Interviewer: The target is the addiction module toxin RelE from the Parcubacteria group: MEIIFLPVFKKEIDELPERIRKMAEKKLKIFLKDPFEKSLKTHKLKGNLNWMCFFWINRDYRIGFEIVNKKTVRLYYARIHDKMYKK

The starting nanobody, numbered sequentially, is: QVQLQESGGGLVQAGGSLRLSCAASGRTDSIDVMGWFRQAPGKEREFVAAIDLRDGSTKYVDSVKGRFTISRDNSKNTVYLEMNSLKPEDTAVYYCGASFGVSVNSVGPGSYLYWGQGTQVTVSS

Backbone model:
């Protein structure tokens, strides 16, 4: 599976608090093997953004992504859950 | 955060050799892949070679196979690109890239999170 990092994702991953960024790195390794692995709690966004999914970094933080095809995903956001619907 | 610093670029005659180095610093313990890209004037950044820091597997673009070798320092997060039998068409700025959550088969620049500033390689005929 190929992961493509959007520019906004690159910015946001670097801006995360260090503890949260370390958790995100571990979760991304799980995600590479299986995007729907149970501990990720992968879900679709609601409403007009239902073409995007997210998975949990922890209780408060999410990574937003798009499934392009069976072998390719795009990572859009690494942010607090409340901001998933904001641009 | 990861910082990458390239070195070893320069001017060389066709048929010559250069060895590029890329030293990674900062939070390097999560890096899975390091690679080299190059960009000639007026062209897009293109994949050259990559190495998986865990299992040592490598991938090369076809145009450099048999001439270029990517390798890694076992004790540090430093990768090298040994470039032999250089041609004028190898002239470019060479960039080191690093990432996690990807493999050596991820040849697009969009799969690399961290970049160096580049080192110029100029091959004269």
């Amino acid at each position: 599976m190929e992961i493509i990092f959007l520019p906004v994702f690159k910015k946001e991953i670097d801006e995360l608090p260090e503890r949260i960024r370390k958790m995100a790195e571990k979760k991304l390794k799980i995600f590479l093997k299986d995007p729907f692995e149970k501990s990720l709690k992968t879900h679709k966004l609601k409403g007009n953004l239902n073409w995007m999914c997210f998975f949990w970094i922890n209780r408060d933080y999410r990574i937003g992504f798009e499934i392009v095809n069976k072998k390719t995903v795009r990572l859009y956001y690494a942010r607090i859950h409340d901001k998933m619907y904001k641009k | 955060q990861v910082q990458l610093q390239e070195s070893g670029g320069g001017l060389v005659q066709a048929g010559g050799s250069l060895r590029l180095s890329c030293a990674a610093s900062g939070r390097t313990d999560s890096i899975d892949v390091m690679g080299w890209f190059r960009q000639a004037p007026g062209k897009e950044r293109e994949f050259v070679a990559a190495i998986d820091l865990r299992d040592g597997s490598t991938k090369y673009v076809d145009s450099v196979k048999g001439r270029f070798t990517i390798s890694r320092d076992n004790s540090k997060n430093t990768v090298y690109l040994e470039m032999n039998s250089l041609k004028p068409e190898d002239t470019a700025v060479y960039y080191c890239g690093a990432s996690f959550g990807v493999s050596v088969n991820s040849v697009g620049p969009g799969s690399y999170l961290y970049w160096g500033q580049g080192t110029q390689v100029t091959v004269s005929s």

Designer: Every complex here is a model, so structures and binding outcomes are predicted, not measured.

Interviewer: What do p.Arg54Ser, p.Ser57Arg and p.Gly101Ala do to the nanobody?

Designer: Predicted binding is stronger, making this the running best. Neither CDR2 position, 54 or 57, holds a steady contact before or after. In CDR3, Gly101 only grazes the target's Ile3 and Leu32, whereas alanine packs against its Leu28. That added methyl may help, though the mutations aren't separated. The binder's Arg27 also loses its packing against target Glu18.

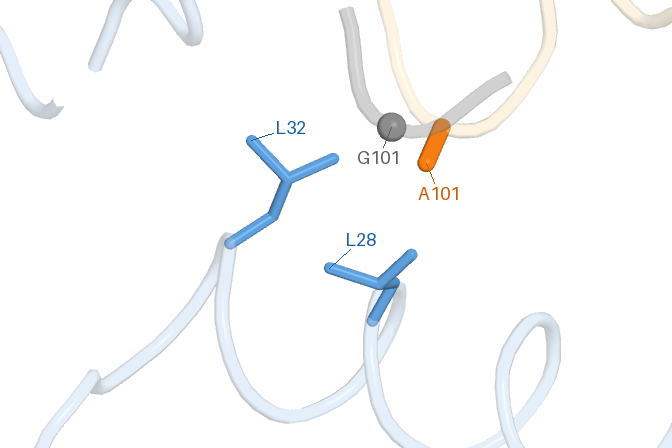
Position 101 with p.Gly101Ala near target Leu28 and Leu32, with the old residue gray, the new orange and the target's blue. These views use one predicted model apiece and draw its polar contacts as dashes; only those that persist from model to model count as bonds in the text.

Interviewer: Keeping those, what about p.Asp29Val, p.Ser30Gly and p.Tyr114Lys?

Designer: Predicted binding is much weaker, with no reliable pose. In the running best, CDR1's Asp29 forms a salt bridge with target Lys22, Ser30 hydrogen-bonds to target Glu25, and CDR3's Tyr114 packs against and hydrogen-bonds to target Asp14. Valine and glycine cannot make those side-chain bonds.

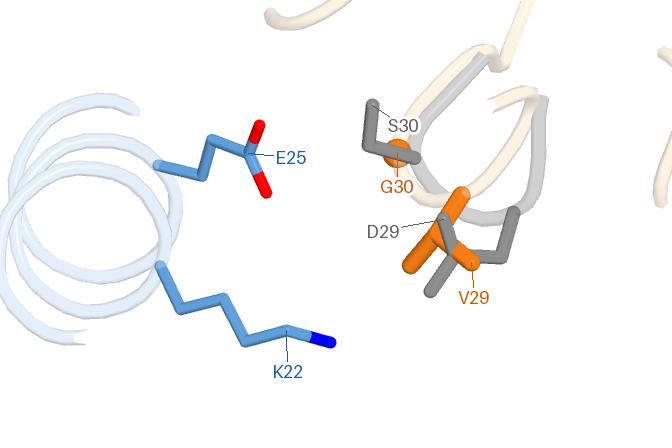
Mutations p.Asp29Val and p.Ser30Gly, overlaid on the earlier pose, with target Lys22 and Glu25.

Interviewer: And p.Ser30Thr with p.Tyr114Arg?

Designer: This variant is predicted to bind much more weakly and cannot be placed confidently. Threonine keeps a hydroxyl for the target's Glu25, and arginine could pair with its Asp14, so shape may matter beyond having a suitable polar group.

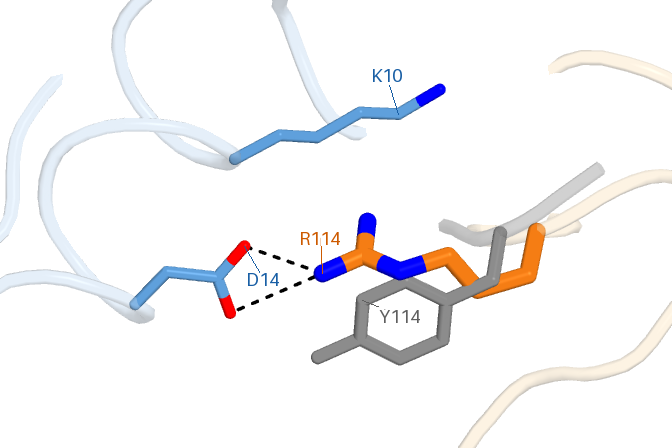
Mutation p.Tyr114Arg with target Lys10 and Asp14.

Interviewer: How do p.Tyr112Pro and p.Leu113Val fare in CDR3?

Designer: Far weaker in predicted binding, with the pose uncertain. Tyr112's backbone hydrogen-bonds to target Lys10, and Leu113 rests against target Phe5, Phe9 and Lys10. Proline may distort the loop, while valine may fall short of that largely hydrophobic patch.

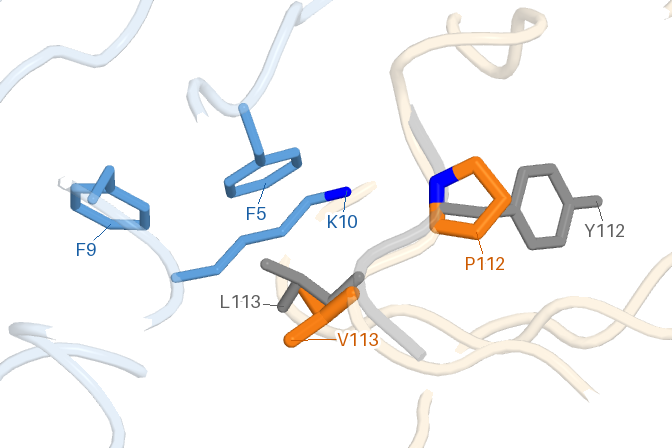
Mutations p.Leu113Val and p.Tyr112Pro with target Phe5, Phe9 and Lys10.

Interviewer: What about p.Ser30Gly, p.Ser111Tyr and p.Tyr112Leu?

Designer: Modeled binding is much weaker, and no convincing complex emerges. CDR3's Ser111 hydrogen-bonds to the target's Glu2 and Ile3 backbone, along a strand where tyrosine may be too bulky. Ser30's hydroxyl also goes, and the residue whose backbone meets target Lys10 changes.

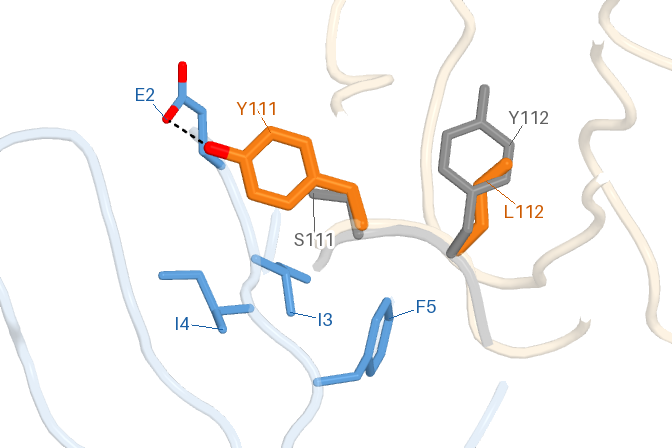
Mutations p.Ser111Tyr and p.Tyr112Leu with target Glu2, Ile3, Ile4 and Phe5.

Interviewer: Suppose CDR1 takes p.Arg27Met and p.Ser30Thr.

Designer: Predicted binding is weaker, without a trustworthy pose. Arg27 lies against the target's Arg21, so methionine would remove a like-charge pairing. Any benefit may be outweighed by losing that packing or disturbing Ser30's bond to target Glu25.

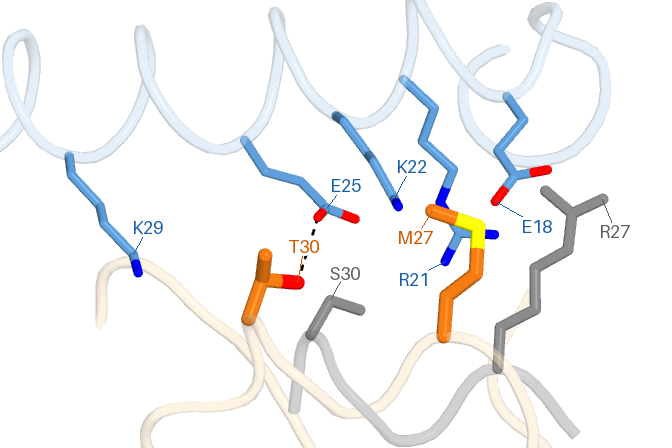
Mutations p.Arg27Met and p.Ser30Thr with target Glu18, Arg21, Lys22, Glu25 and Lys29.

Interviewer: What happens with p.Asp32Trp, p.Ala101Trp and p.Leu113Phe?

Designer: The prediction is much weaker binding, with no dependable placement. CDR1's Asp32 only brushes target Lys29 in the running best, but Ala101 and Leu113 already pack against the target. Three large aromatic side chains may overcrowd the interface.

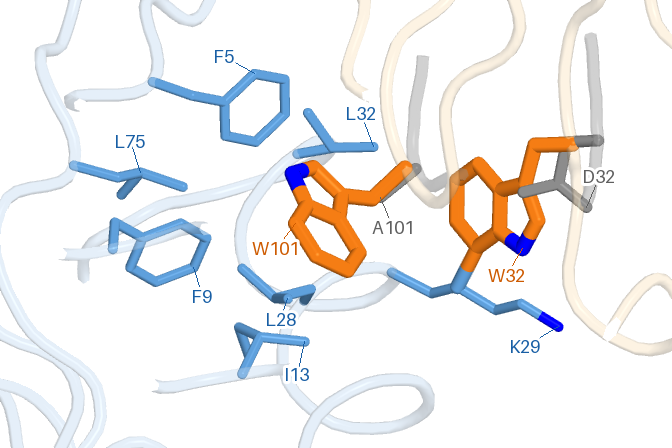
Mutations p.Ala101Trp and p.Asp32Trp with target residues including Leu28, Lys29 and Leu32.

Interviewer: And p.Ala101Met, p.Ser111Gln and p.Leu113Phe?

Designer: Expected binding is far weaker, and the pose is unresolved. These positions meet the target's Leu28, its Glu2 and Ile3, and its Phe5 patch, respectively. Each replacement keeps the broad polarity but adds volume, again suggesting limited room.

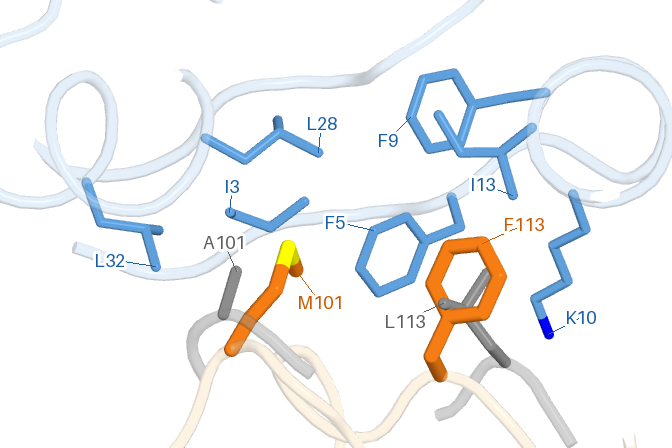
Mutations p.Leu113Phe and p.Ala101Met with target residues including Phe5, Phe9 and Leu28.

Interviewer: What of p.Ser111Arg with p.Leu113Tyr?

Designer: They give much weaker predicted binding and no credible docking. Arginine might seem suited to the target's Glu2, but it could sacrifice serine's short bond to the target's Ile3 backbone. Tyrosine brings a ring and hydroxyl to leucine's hydrophobic contact.

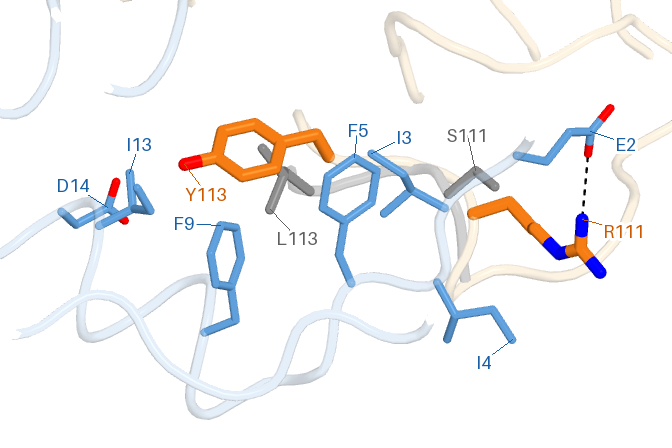
Mutations p.Leu113Tyr and p.Ser111Arg with target residues including Glu2, Ile3, Phe5 and Phe9.

Interviewer: How about p.Phe100His, p.Ala101Ile and p.Tyr112Phe?

Designer: Binding is predicted to be far weaker, with the arrangement in doubt. CDR3's Phe100 lies against Glu25 and Leu28 on a target helix. Histidine is more polar, and neighboring isoleucine may crowd that same leucine. Phenylalanine at 112 could in principle keep the backbone bond.

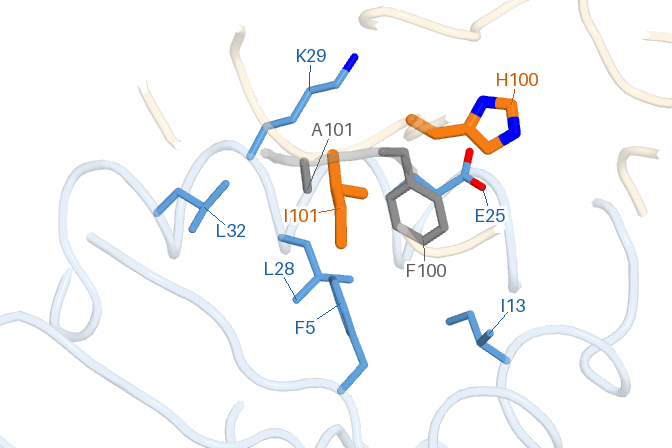
Mutations p.Ala101Ile and p.Phe100His with target residues including Glu25 and Leu28.

Interviewer: And p.Asp29Glu, p.Tyr112Phe and p.Tyr114Glu?

Designer: Predicted binding is again much weaker, without a settled pose. Position 29 keeps its charge for target Lys22, and 112 keeps a ring. The harshest change looks to be 114, where an acid replaces the tyrosine bonded to the target's acidic Asp14.

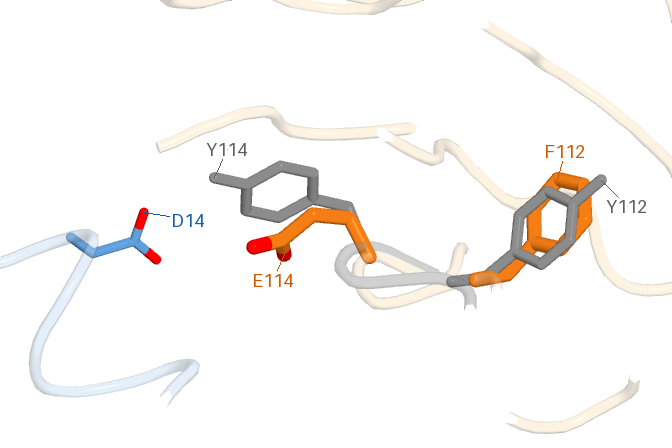
Mutations p.Tyr114Glu and p.Tyr112Phe, overlaid on the earlier pose, with target Asp14.

Interviewer: What do p.Ser99Ala and p.Leu113Asp give?

Designer: Much weaker modeled binding and no reliable complex. CDR3's Ser99 has only glancing contact with target Phe5. The likelier cause is replacing Leu113 with a short, charged side chain beside the target's Phe5 and Phe9.

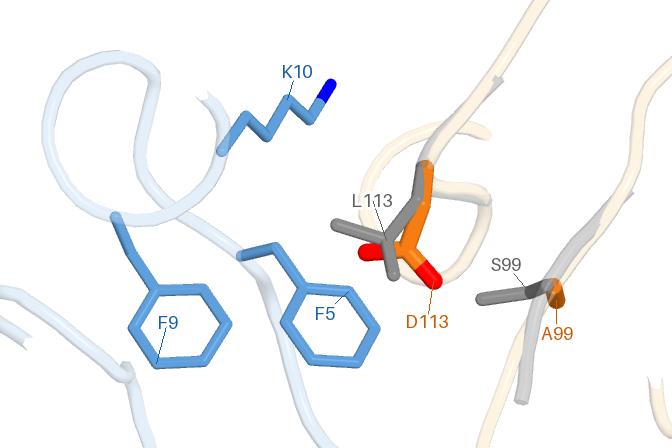
Mutations p.Leu113Asp and p.Ser99Ala, overlaid on the earlier pose, with target Phe5, Phe9 and Lys10.

Interviewer: What about p.Val102Tyr, p.Tyr112His and p.Tyr114Arg?

Designer: This combination is far weaker in predicted binding, its position unclear. CDR3's Val102 packs against target Phe5, where tyrosine may not fit. The residues bonding to the target's Lys10 and Asp14 change too, so the cause is ambiguous.

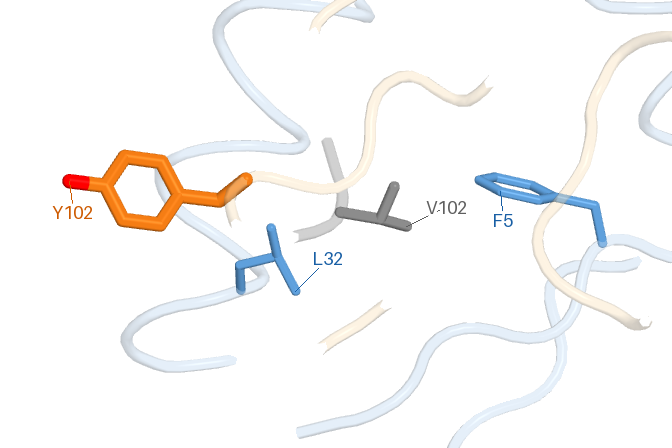
Mutation p.Val102Tyr, overlaid on the earlier pose, with target Phe5 and Leu32.

Interviewer: And p.Ser103Thr with p.Ser106His?

Designer: Predicted binding is much stronger, and this becomes the running best. Neither CDR3 serine has a steady target contact, nor does Thr103. His106, however, hydrogen-bonds to the backbone of the target's Met1, while the binder's Ser111 loses its bond to target Glu2. Histidine's longer reach plausibly helps, though threonine could contribute by shaping the loop.

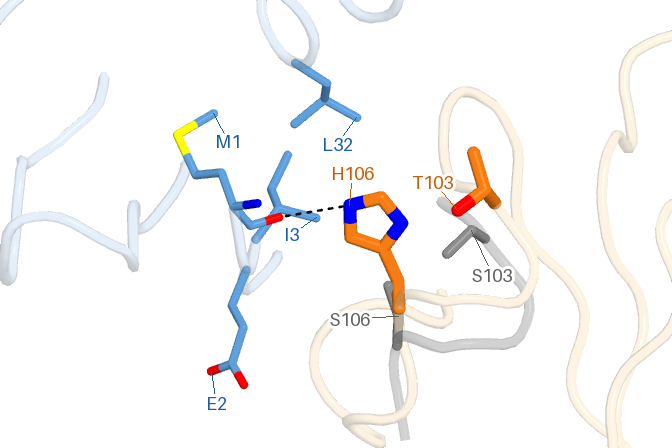
Mutations p.Ser106His and p.Ser103Thr with target Met1, Glu2, Ile3 and Leu32.

Interviewer: From that design, what do p.Ser30Arg, p.His106Arg and p.Gly110Ser do?

Designer: They leave predicted binding much weaker, with no convincing pose. Ser30 now hydrogen-bonds to the target's Arg21 and Glu25, so arginine there would face a like charge. His106's bond is at risk too. CDR3's Gly110 pairs backbone to backbone with target Phe5, which an added side chain might disrupt.

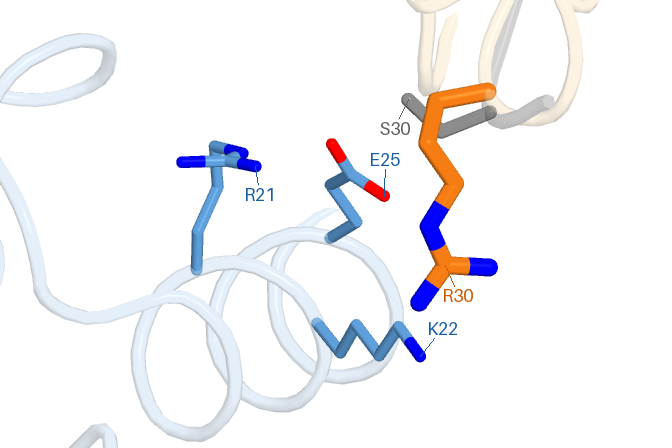
Mutation p.Ser30Arg with target Arg21, Lys22 and Glu25.

Interviewer: How do p.Ser99Thr and p.Tyr114Asn compare?

Designer: Predicted binding is weaker. Thr99 just brushes target Phe5, as serine does. Asn114 loses tyrosine's packing and hydrogen bond with target Asp14 and merely skims target Lys10, which probably explains the decline.

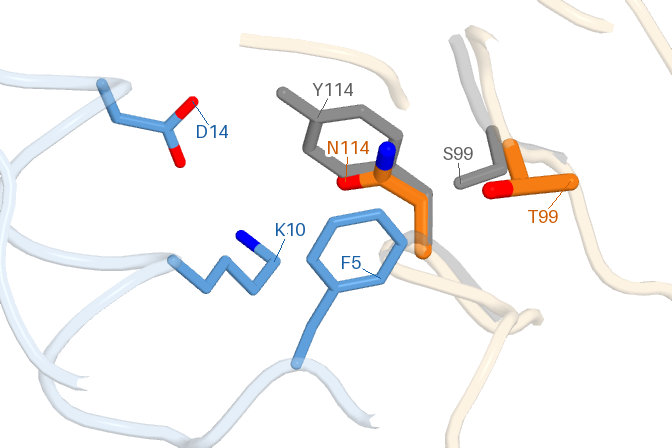
Mutations p.Tyr114Asn and p.Ser99Thr with target Phe5, Lys10 and Asp14.

Interviewer: What about p.Asp32Asn, p.Ala101Gln and p.Tyr112Asn?

Designer: Expected binding is far weaker, and placement is uncertain. In this running best, Asp32 forms a salt bridge with target Lys29, which neutral asparagine cannot. Glutamine adds polar bulk where Ala101 meets the target's Leu28 and Lys29. Tyr112 now only grazes target Phe5.

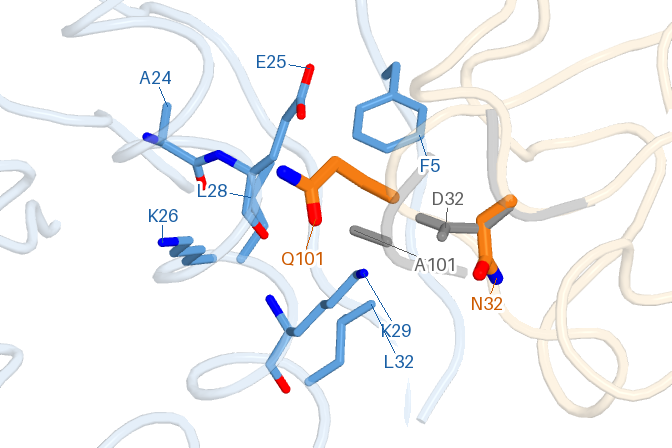
Mutations p.Ala101Gln and p.Asp32Asn, overlaid on the earlier pose, with target residues including Leu28 and Lys29.

Interviewer: And p.Tyr112Phe with p.Leu113Met?

Designer: Much weaker binding is predicted. Phe112 grazes target Phe5 just as tyrosine does. Met113 keeps leucine's contacts and adds target Ile13, while the binder's His106 gains packing against target Met1. The contacts don't explain this loss.

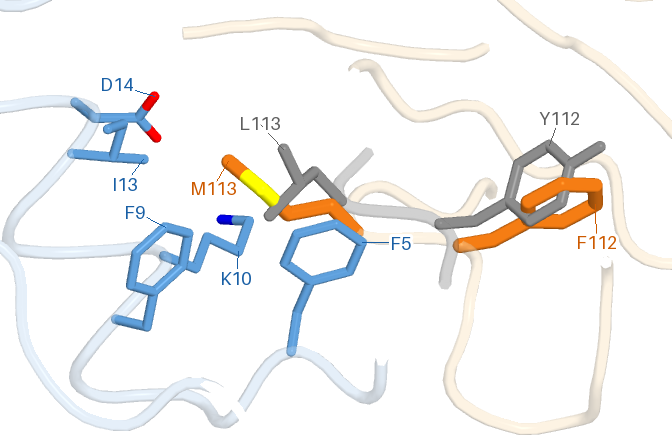
Mutations p.Leu113Met and p.Tyr112Phe with target Phe5, Phe9, Lys10, Ile13 and Asp14.

Interviewer: Which design is best overall?

Designer: The one carrying p.Arg54Ser, p.Ser57Arg, p.Gly101Ala, p.Ser103Thr and p.Ser106His. Its predicted binding is much stronger than the start's, with moderate confidence in the interface. Its sequence is: QVQLQESGGGLVQAGGSLRLSCAASGRTDSIDVMGWFRQAPGKEREFVAAIDLSDGRTKYVDSVKGRFTISRDNSKNTVYLEMNSLKPEDTAVYYCGASFAVTVNHVGPGSYLYWGQGTQVTVSS

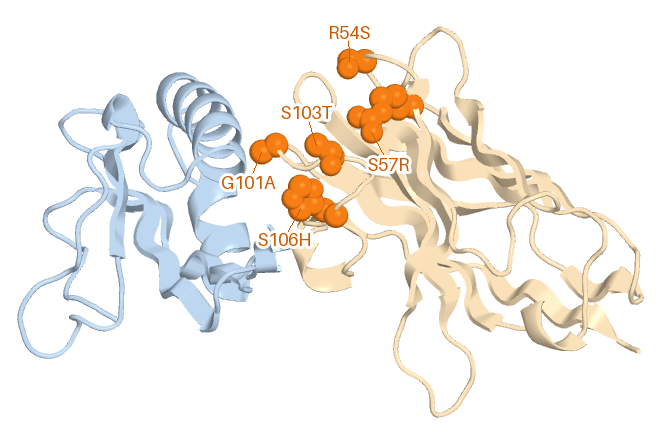
The whole final complex, with the target pale blue, the binder pale orange and side chains differing from the start as orange spheres.

Interviewer: What does this target want from a binder?

Designer: The predictions favor a hydrophobic CDR3 contact with polar support. The binder's Phe100 and small Ala101 cover target Leu28, while Val102 and Leu113 meet target Phe5. Gly110, Ser111 and His106 bond to the target's N-terminal backbone, and Tyr114 offers a ring and hydroxyl to its Asp14. In CDR1, acids at 29 and 32 match the target's Lys22 and Lys29, with a small serine at 30 bonding to its Arg21 and Glu25.

The models disfavor variants that enlarge Ala101 or Ser111, remove those acids, or replace Ser30, Tyr112, Leu113 or Tyr114, even with similar residues. Since mutations always come in groups, each preference is an inference. Both predicted gains come from changing positions with little or no contact while keeping the residues already engaged.